The target is NAD(P)H-dependent oxidoreductase subunit E from Bacteroidales.

Target sequence: MPTQSDRIGEILRRFPQIKRNALIPILQAVQDELGYIPEEAIARIGTHLSLPSSKVFGLATFYNQFTFSPVGKYHITVCNGSACHLDGSGALLGEIRKILDIGDGETTRDRLFSLEVQSCLGACGNAPVMAVNGTYYPGVTVKRLREIINQYREDEAR

Starting minibinder: SALERLIALLRSRDGEEILRIAAEVFRRAKRRIEERGDEDDASLREHLDTFQRGMRRIEDEEELRAKAILVFEFLVDDFPDIMGPAVEEFLREQ

The two are predicted to dock like this:
Amino acid sequence: MPTQSDRIGEILRRFPQIKRNALIPILQAVQDELGYIPEEAIARIGTHLSLPSSKVFGLATFYNQFTFSPVGKYHITVCNGSACHLDGSGALLGEIRKILDIGDGETTRDRLFSLEVQSCLGACGNAPVMAVNGTYYPGVTVKRLREIINQYREDEAR
Amino acid sequence: SALERLIALLRSRDGEEILRIAAEVFRRAKRRIEERGDEDDASLREHLDTFQRGMRRIEDEEELRAKAILVFEFLVDDFPDIMGPAVEEFLREQ
Repeated sequence: MPTQSDRIGEILRRFPQIKRNALIPILQAVQDELGYIPEEAIARIGTHLSLPSSKVFGLATFYNQFTFSPVGKYHITVCNGSACHLDGSGALLGEIRKILDIGDGETTRDRLFSLEVQSCLGACGNAPVMAVNGTYYPGVTVKRLREIINQYREDEAR
Repeated sequence: SALERLIALLRSRDGEEILRIAAEVFRRAKRRIEERGDEDDASLREHLDTFQRGMRRIEDEEELRAKAILVFEFLVDDFPDIMGPAVEEFLREQ
């Protein structure tokens, strides 16, 4: 299995160092392949383009598609489109903040859970919808949310 | 240099003025992109829009100042043919 360092290196080899407009394409490639932008990638992009890593990071934060926390072992996706919001997705997000202490784009300190809030397009018929690692939970209540999360915690403890 | 003068201006102004300055320089840059009509400038135009939207969301004045300086340093260094003249024109009209 290629390491994270190997994958970052392979990405950088696709982009000539003298190409002035390569910063965002490189960041996009890292995001697409790793699911987030690690500190190592920030540093190596900086070296590759002769930019301080603080400048790379600062510029990257302007772009909504870039995340800087790793995806947790159990990735929670909550639909917060207009229909899902009216049907109670806000309450789910509030409860996730309460029990996991994370918001959109964040990962728990133990890296067990991460959260992504998505605008739902055309899939709101069973709102509110939550998914964990691709397993969908339609019509989920706050009580059911707690049960689902607790089950994953129990599974991990084994 | 013109970049150094712009940075000095950004350091001396409040958040509302920083946003105005950025908008004015970006407007001049966008006009120059349109006049040149070079397809290679399309990414610069997208960066300008992204940076302007991002700066408007920053509530903390000192964060806005630091990021605005960062943005202009990047833009002038990486896109000197468009951004250099845009900054010079803005400063001349102050």

All structures and changes in binding described here were predicted, not measured.

Round 1 gave the binder valine in place of Thr50, leucine in place of Met55 and tyrosine in place of Phe79. The variant outperformed the start in silico and became the baseline. Val50 kept threonine's contacts with the target's Phe62 and Tyr63, Leu55 stayed against Phe62, and Tyr79 only grazed the target's Asn21, where phenylalanine had nestled. Losing threonine's hydroxyl may suit those aromatic rings, though no mutation was tested alone.

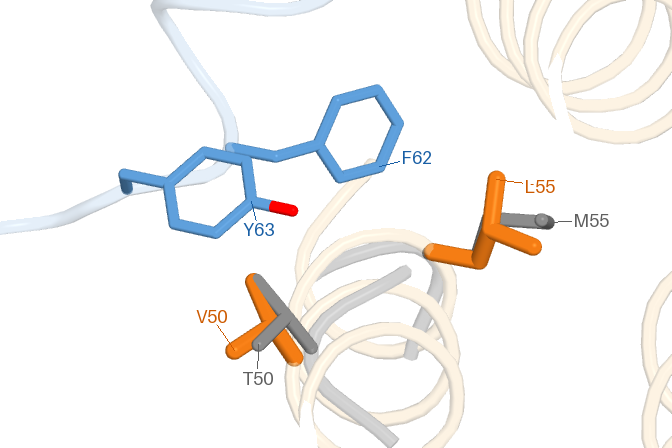
Val50 and Leu55 in place of Thr50 and Met55 near Phe62 and Tyr63, with old side chains gray, new ones orange and target residues blue. In every panel, a dashed line is a polar contact in that particular model; a bond that most other predictions lack is treated as absent in the text.

Round 2 tried tyrosine in place of Leu55, phenylalanine in place of Leu70 and lysine in place of Phe74. These were predicted to impair binding severely, and no reliable pose emerged. Leu70 had lain against the target's Lys55, Gly58 and Leu59, and Phe74 against Leu59, so extra bulk and a charge may have spoiled a close, greasy fit.

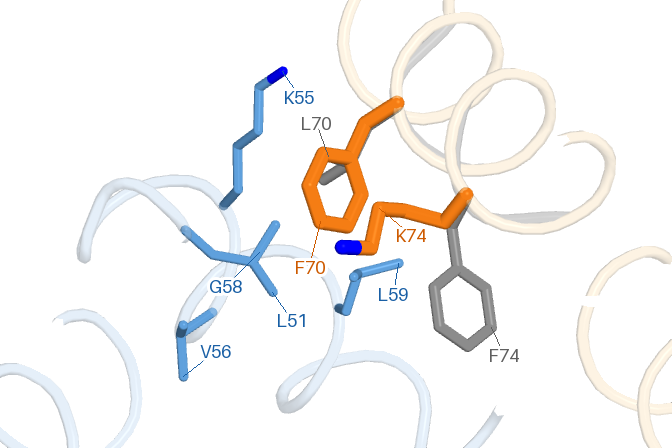
Phe70 and Lys74 in place of Leu70 and Phe74, overlaid on the earlier pose beside the target's Leu51, Lys55, Gly58 and Leu59.

With histidine in place of Leu70, glutamate in place of Asp78 and isoleucine in place of Pro80, round 3 underperformed badly in silico. His70 still reached the target's Lys55 but lost Gly58 and Leu59, the likeliest cost. Glu78 preserved aspartate's hydrogen bond to the backbone of the target's Asn21, and neither residue at position 80 made steady contact.

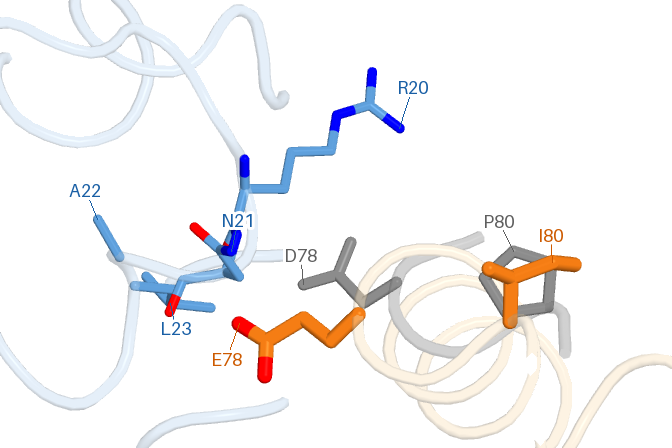
Glu78 and Ile80 in place of Asp78 and Pro80, with the target's Arg20 through Leu23.

Round 4 brought asparagine in place of both Val71 and Asp78, and arginine in place of Tyr79. Predicted binding was greatly impaired, leaving no trustworthy pose. Val71 had rested on the target's Phe62, a poor partner for a polar amide, and the changes at 78 and 79 made the binder more positive near the target's Arg20. Either could have hurt.

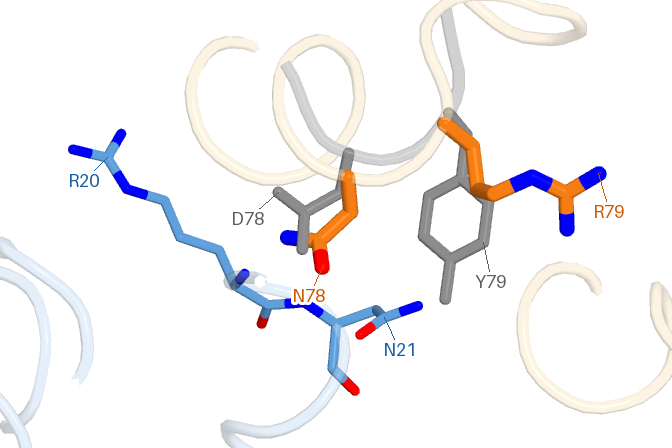
Asn78 and Arg79 in place of Asp78 and Tyr79, near the target's Arg20 and Asn21.

In round 5, lysine in place of Val71, leucine in place of Glu73 and glutamate in place of Asp78 underperformed by a wide margin in silico. The model could not place the binder with confidence. Leucine cannot form Glu73's salt bridge with the target's Lys55, and lysine put a charge where valine had met Phe62.

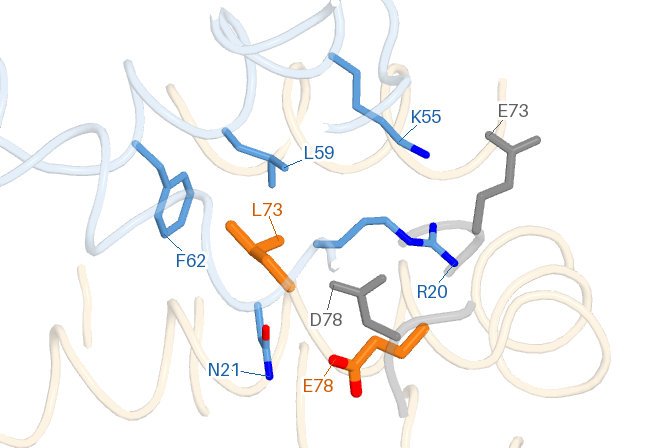
Glu78 and Leu73 in place of Asp78 and Glu73, with the target's Arg20, Asn21, Lys55, Leu59 and Phe62.

Round 6 combined tyrosine in place of Phe51, arginine in place of Lys67 and serine in place of Asp77. The set was predicted to improve binding and became the baseline. Tyr51 kept the ring's contacts with the target's Leu59, Phe62 and Tyr63 while adding a hydrogen bond to Tyr63, a plausible source of the gain. Arg67 retained lysine's hydrogen bond to the target's Thr61, and Ser77 brushed Arg20, where aspartate had made no steady contact.

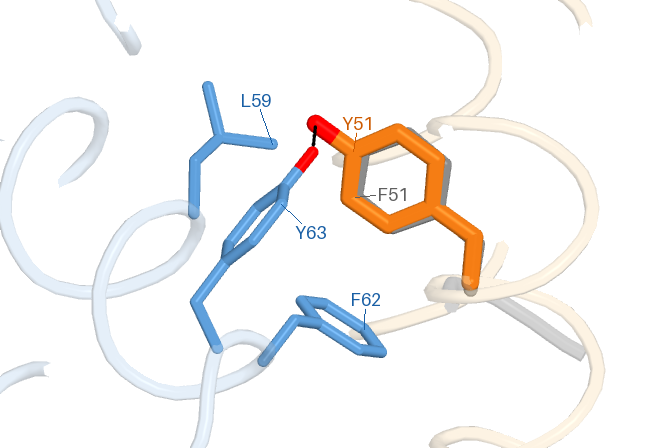
Tyr51 in place of Phe51, beside the target's Leu59, Phe62 and Tyr63.

Phenylalanine in place of His47, tyrosine in place of Arg67 and glycine in place of Asp78 made up round 7, which heavily underperformed the baseline in silico. The new rings still touched the target, but each of these positions lost a hydrogen bond: 47 to Tyr63, 67 to Thr61 and 78 to Asn21. Glycine may also have loosened the binder's fourth helix.

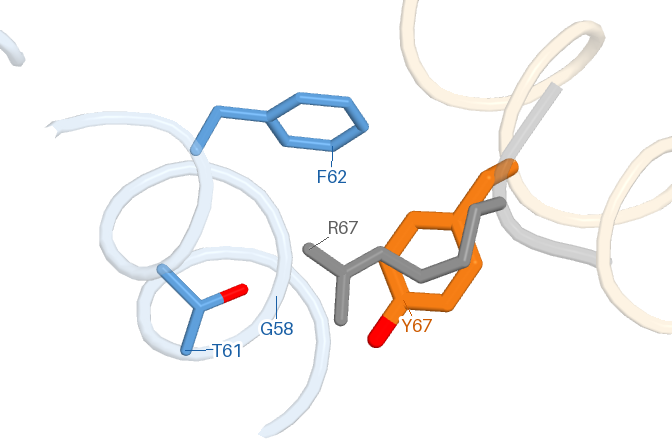
Tyr67 in place of Arg67, near the target's Gly58, Thr61 and Phe62.

Round 8 used arginine in place of Leu55, alanine in place of Ser77 and methionine in place of Tyr79. They were predicted to impair binding sharply, and the pose shifted. Arg55 left the target's Phe62 and made a backbone hydrogen bond with Asn64. Met79 lost the hydrogen bond that Tyr79 was by now making to the target's Asn21, and Ala77 made no steady contact. The binder's Val50 and Tyr51 also lost contacts, suggesting wider disruption.

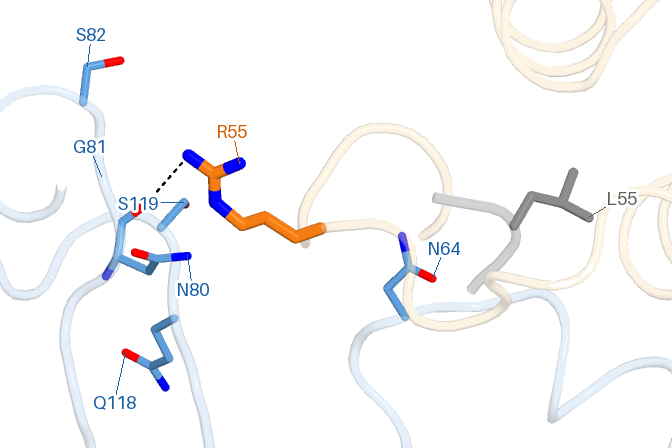
Arg55 in place of Leu55, with the old binder laid onto the new pose, near target residues including Asn64, Asn80 and Gln118.

Next came round 9, with leucine in place of His47, alanine in place of Val50 and isoleucine in place of Tyr51. It fell far short of the baseline in silico, without a dependable pose. The original residues had all touched the target's Tyr63, and these smaller or purely aliphatic replacements probably covered it poorly, with no side-chain hydrogen bonds to offer.

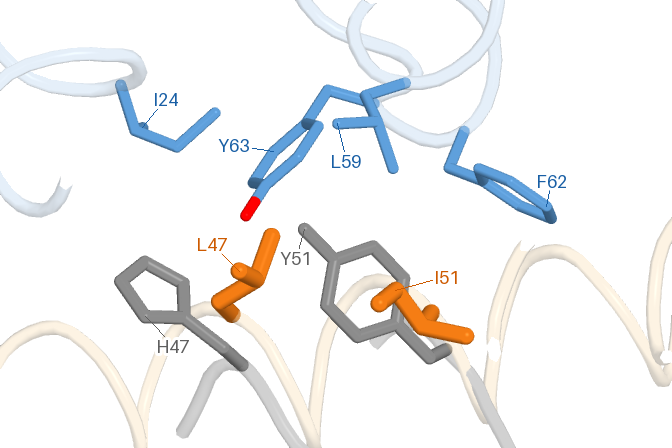
Ile51 and Leu47 in place of Tyr51 and His47, with the target's Ile24, Leu59, Phe62 and Tyr63.

Round 10 placed isoleucine in place of Tyr51, alanine in place of Arg57 and phenylalanine in place of Leu70. Predicted binding was badly impaired, and the pose was uncertain. Arg57 had made no steady contact, so suspicion falls on the lost ring at 51 and the added bulk at 70, both next to the target's Leu59.

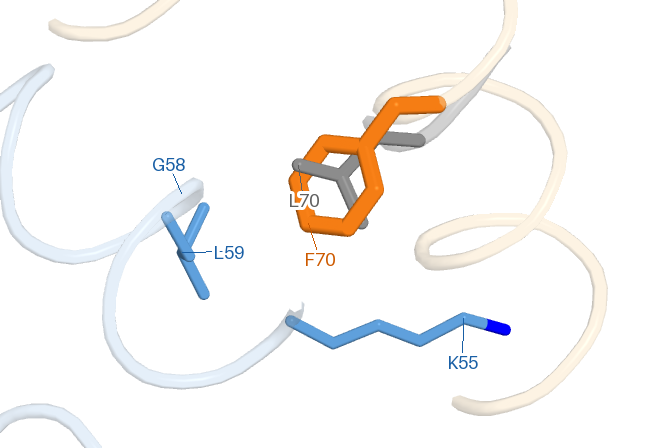
Phe70 in place of Leu70, beside the target's Lys55, Gly58 and Leu59.

Round 11 introduced glutamine in place of His47, alanine in place of Asp78 and glutamate in place of Gly84. This design outperformed the baseline in silico and replaced it. Gln47 stayed on the target's Ile24 but let go of Tyr63, and Ala78 traded aspartate's hydrogen bond for a snug fit against Arg20 and Asn21. Evidently neither lost bond was essential. The binder's Phe74 now also reached the target's Arg20 and Leu51, and Ser77 hydrogen-bonded to Arg20, perhaps because alanine allowed a closer approach. Glu84 made no steady contact but may have stabilized its helix.

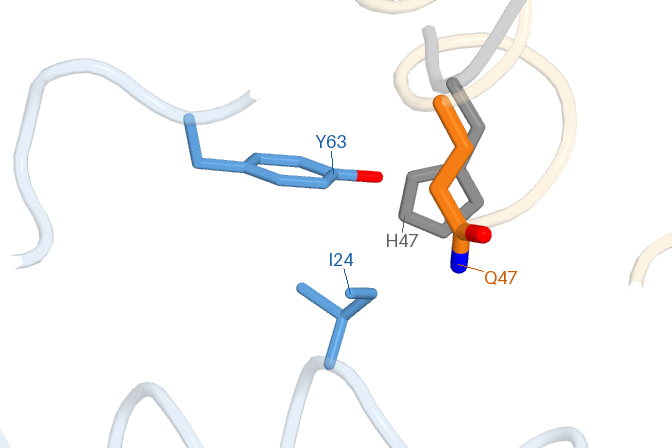
Gln47 in place of His47, near the target's Ile24 and Tyr63.

Asparagine in place of both Gln47 and Arg57, with leucine in place of Ala78, was predicted to impair binding greatly in round 12. Asn47 hydrogen-bonded to the target's Tyr63 but left Ile24, and Asn57 lost arginine's faint contacts. Leu78 held on to the target's Arg20, yet its bulk may have pushed neighbors away: Phe74 lost Arg20 and Leu51, and Tyr79 lost its bond to the Asn21 backbone.

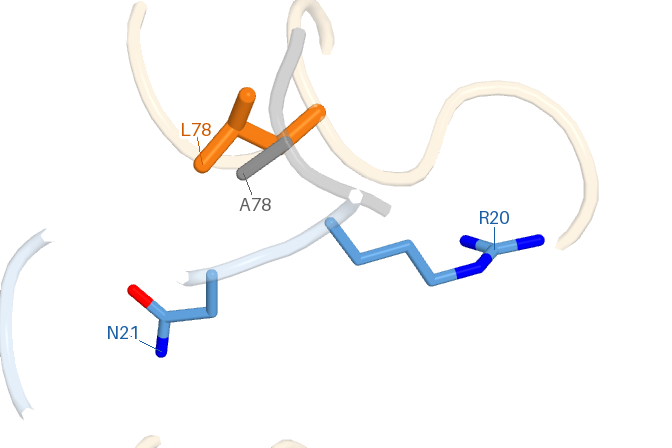
Leu78 in place of Ala78, beside the target's Arg20 and Asn21.

Round 13 tested isoleucine in place of Arg57, aspartate in place of Phe74 and leucine in place of Tyr79. It underperformed severely in silico. Asp74 formed a salt bridge with the target's Arg20 but gave up Leu23 and Leu51, while Ile57 and Leu79 made no steady contact. Farther off, the binder's Gln47 and Tyr51 lost contacts too. The new charge pair apparently could not repay so much lost packing.

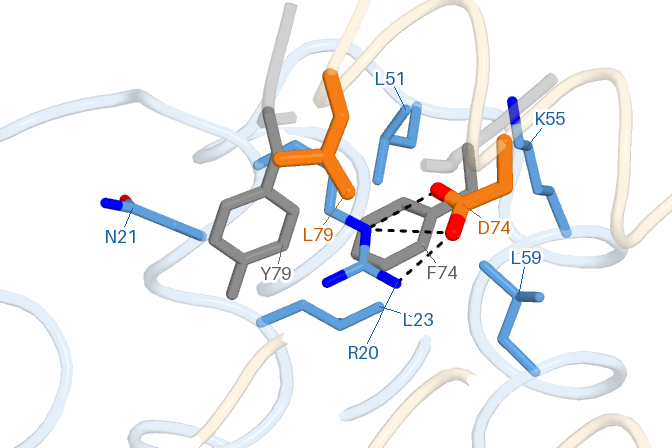
Asp74 and Leu79 in place of Phe74 and Tyr79, with target residues including Arg20, Asn21, Leu23 and Leu51.

For round 14, the mutations were proline in place of Val50, glutamate in place of Arg57 and valine in place of Ala78. They were predicted to impair binding, though less drastically. Pro50, an awkward residue within a helix, kept the target's Tyr63 but lost Phe62, and Glu57 made no steady contact. Val78 matched alanine's contacts, but Phe74 again lost Arg20 and Leu51, and Ser77 lost its hydrogen bond, consistent with crowding.

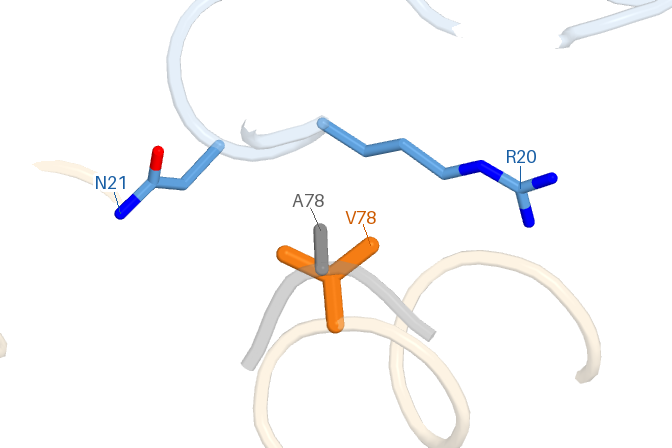
Val78 in place of Ala78, beside the target's Arg20 and Asn21.

Round 15, with leucine in place of Glu73 and histidine in place of both Phe74 and Tyr79, lagged far behind the baseline in silico. No convincing pose was found. The salt bridge to the target's Lys55 was no longer possible, and histidine is probably too polar for the leucines that had surrounded Phe74.

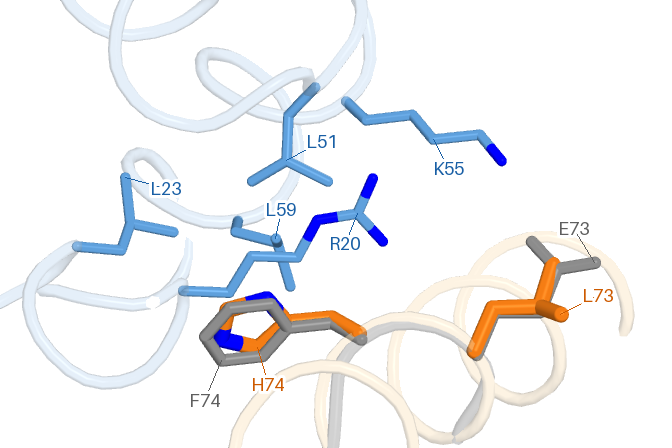
His74 and Leu73 in place of Phe74 and Glu73, overlaid on the earlier pose with the target's Arg20, Leu23, Leu51, Lys55 and Leu59.

Round 16 featured histidine in place of Val50, glutamine in place of Tyr51 and valine in place of Ser77. The prediction was greatly impaired binding, with the pose unresolved. Polar side chains likely fit poorly against the target's Phe62 and Tyr63, and valine lacks the hydroxyl with which serine had held Arg20.

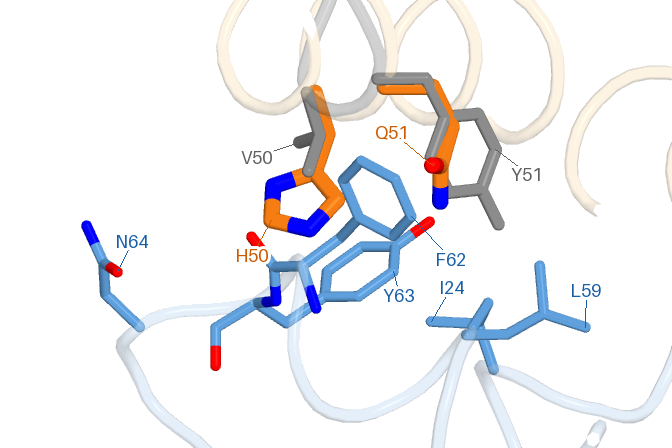
Gln51 and His50 in place of Tyr51 and Val50, overlaid on the earlier pose near the target's Leu59, Phe62 and Tyr63.

In round 17, leucine in place of Val50, isoleucine in place of Phe74 and phenylalanine in place of Tyr79 underperformed markedly in silico, yielding no credible pose. Hydrophobicity alone seems insufficient: isoleucine may not span the target's Leu23, Leu51 and Leu59 as the ring had, and phenylalanine has no hydroxyl to offer Asn21.

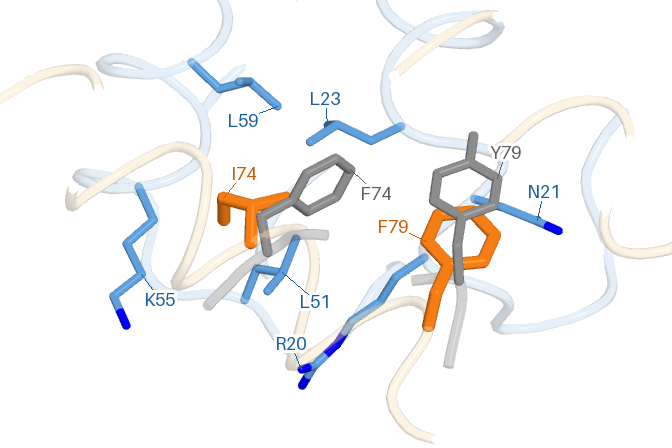
Ile74 and Phe79 in place of Phe74 and Tyr79, with target residues including Asn21, Leu23, Leu51 and Leu59.

Round 18 tried phenylalanine in place of Leu55, threonine in place of Glu73 and arginine in place of Ala78. These were predicted to impair binding severely, and the binder's placement was doubtful. Threonine removed the charge paired with the target's Lys55, arginine put a long positive side chain beside Arg20, and a ring at 55 may have crowded Phe62.

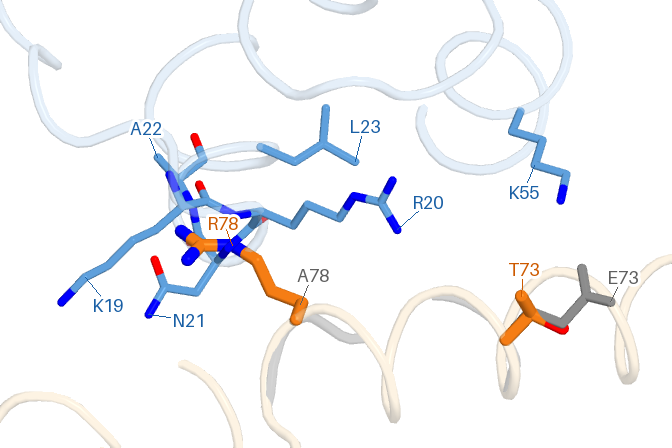
Arg78 and Thr73 in place of Ala78 and Glu73, overlaid on the earlier pose near the target's Arg20, Asn21 and Lys55.

The best design was that of round 11, which also carried the mutations of rounds 1 and 6. It far outperformed the start in silico, with a confidently predicted interface.

Final sequence: SALERLIALLRSRDGEEILRIAAEVFRRAKRRIEERGDEDDASLREQLDVYQRGLRRIEDEEELRARAILVFEFLVSAYPDIMEPAVEEFLREQ

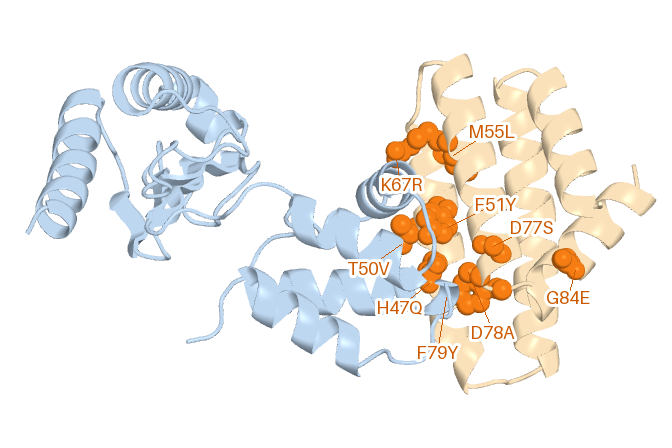
The final complex, with the target pale blue, the binder pale orange and side chains that differ from the start as orange spheres.

Because mutations came in groups, individual preferences remain inferences. The predictions favor a well-fitted hydrophobic center from the binder's third and fourth helices: Val50, Leu55 and Val71 against the target's Phe62, Tyr51 across Leu59, Phe62 and Tyr63, Leu70 over Gly58 and Leu59, and Phe74 among Leu23, Leu51 and Leu59.

Around that center, they favor Gln47 on the target's Ile24, Arg67 bonding to Thr61 and the Gly58 backbone, Glu73 paired with Lys55, Ser77 bonding to Arg20, a small Ala78 against Arg20 and Asn21, and Tyr79 bonding to the Asn21 backbone. They argue against charged or polar replacements in the center, losing the rings at 51 or 74, removing the acid at 73, and adding bulk at 55, 70 or 78.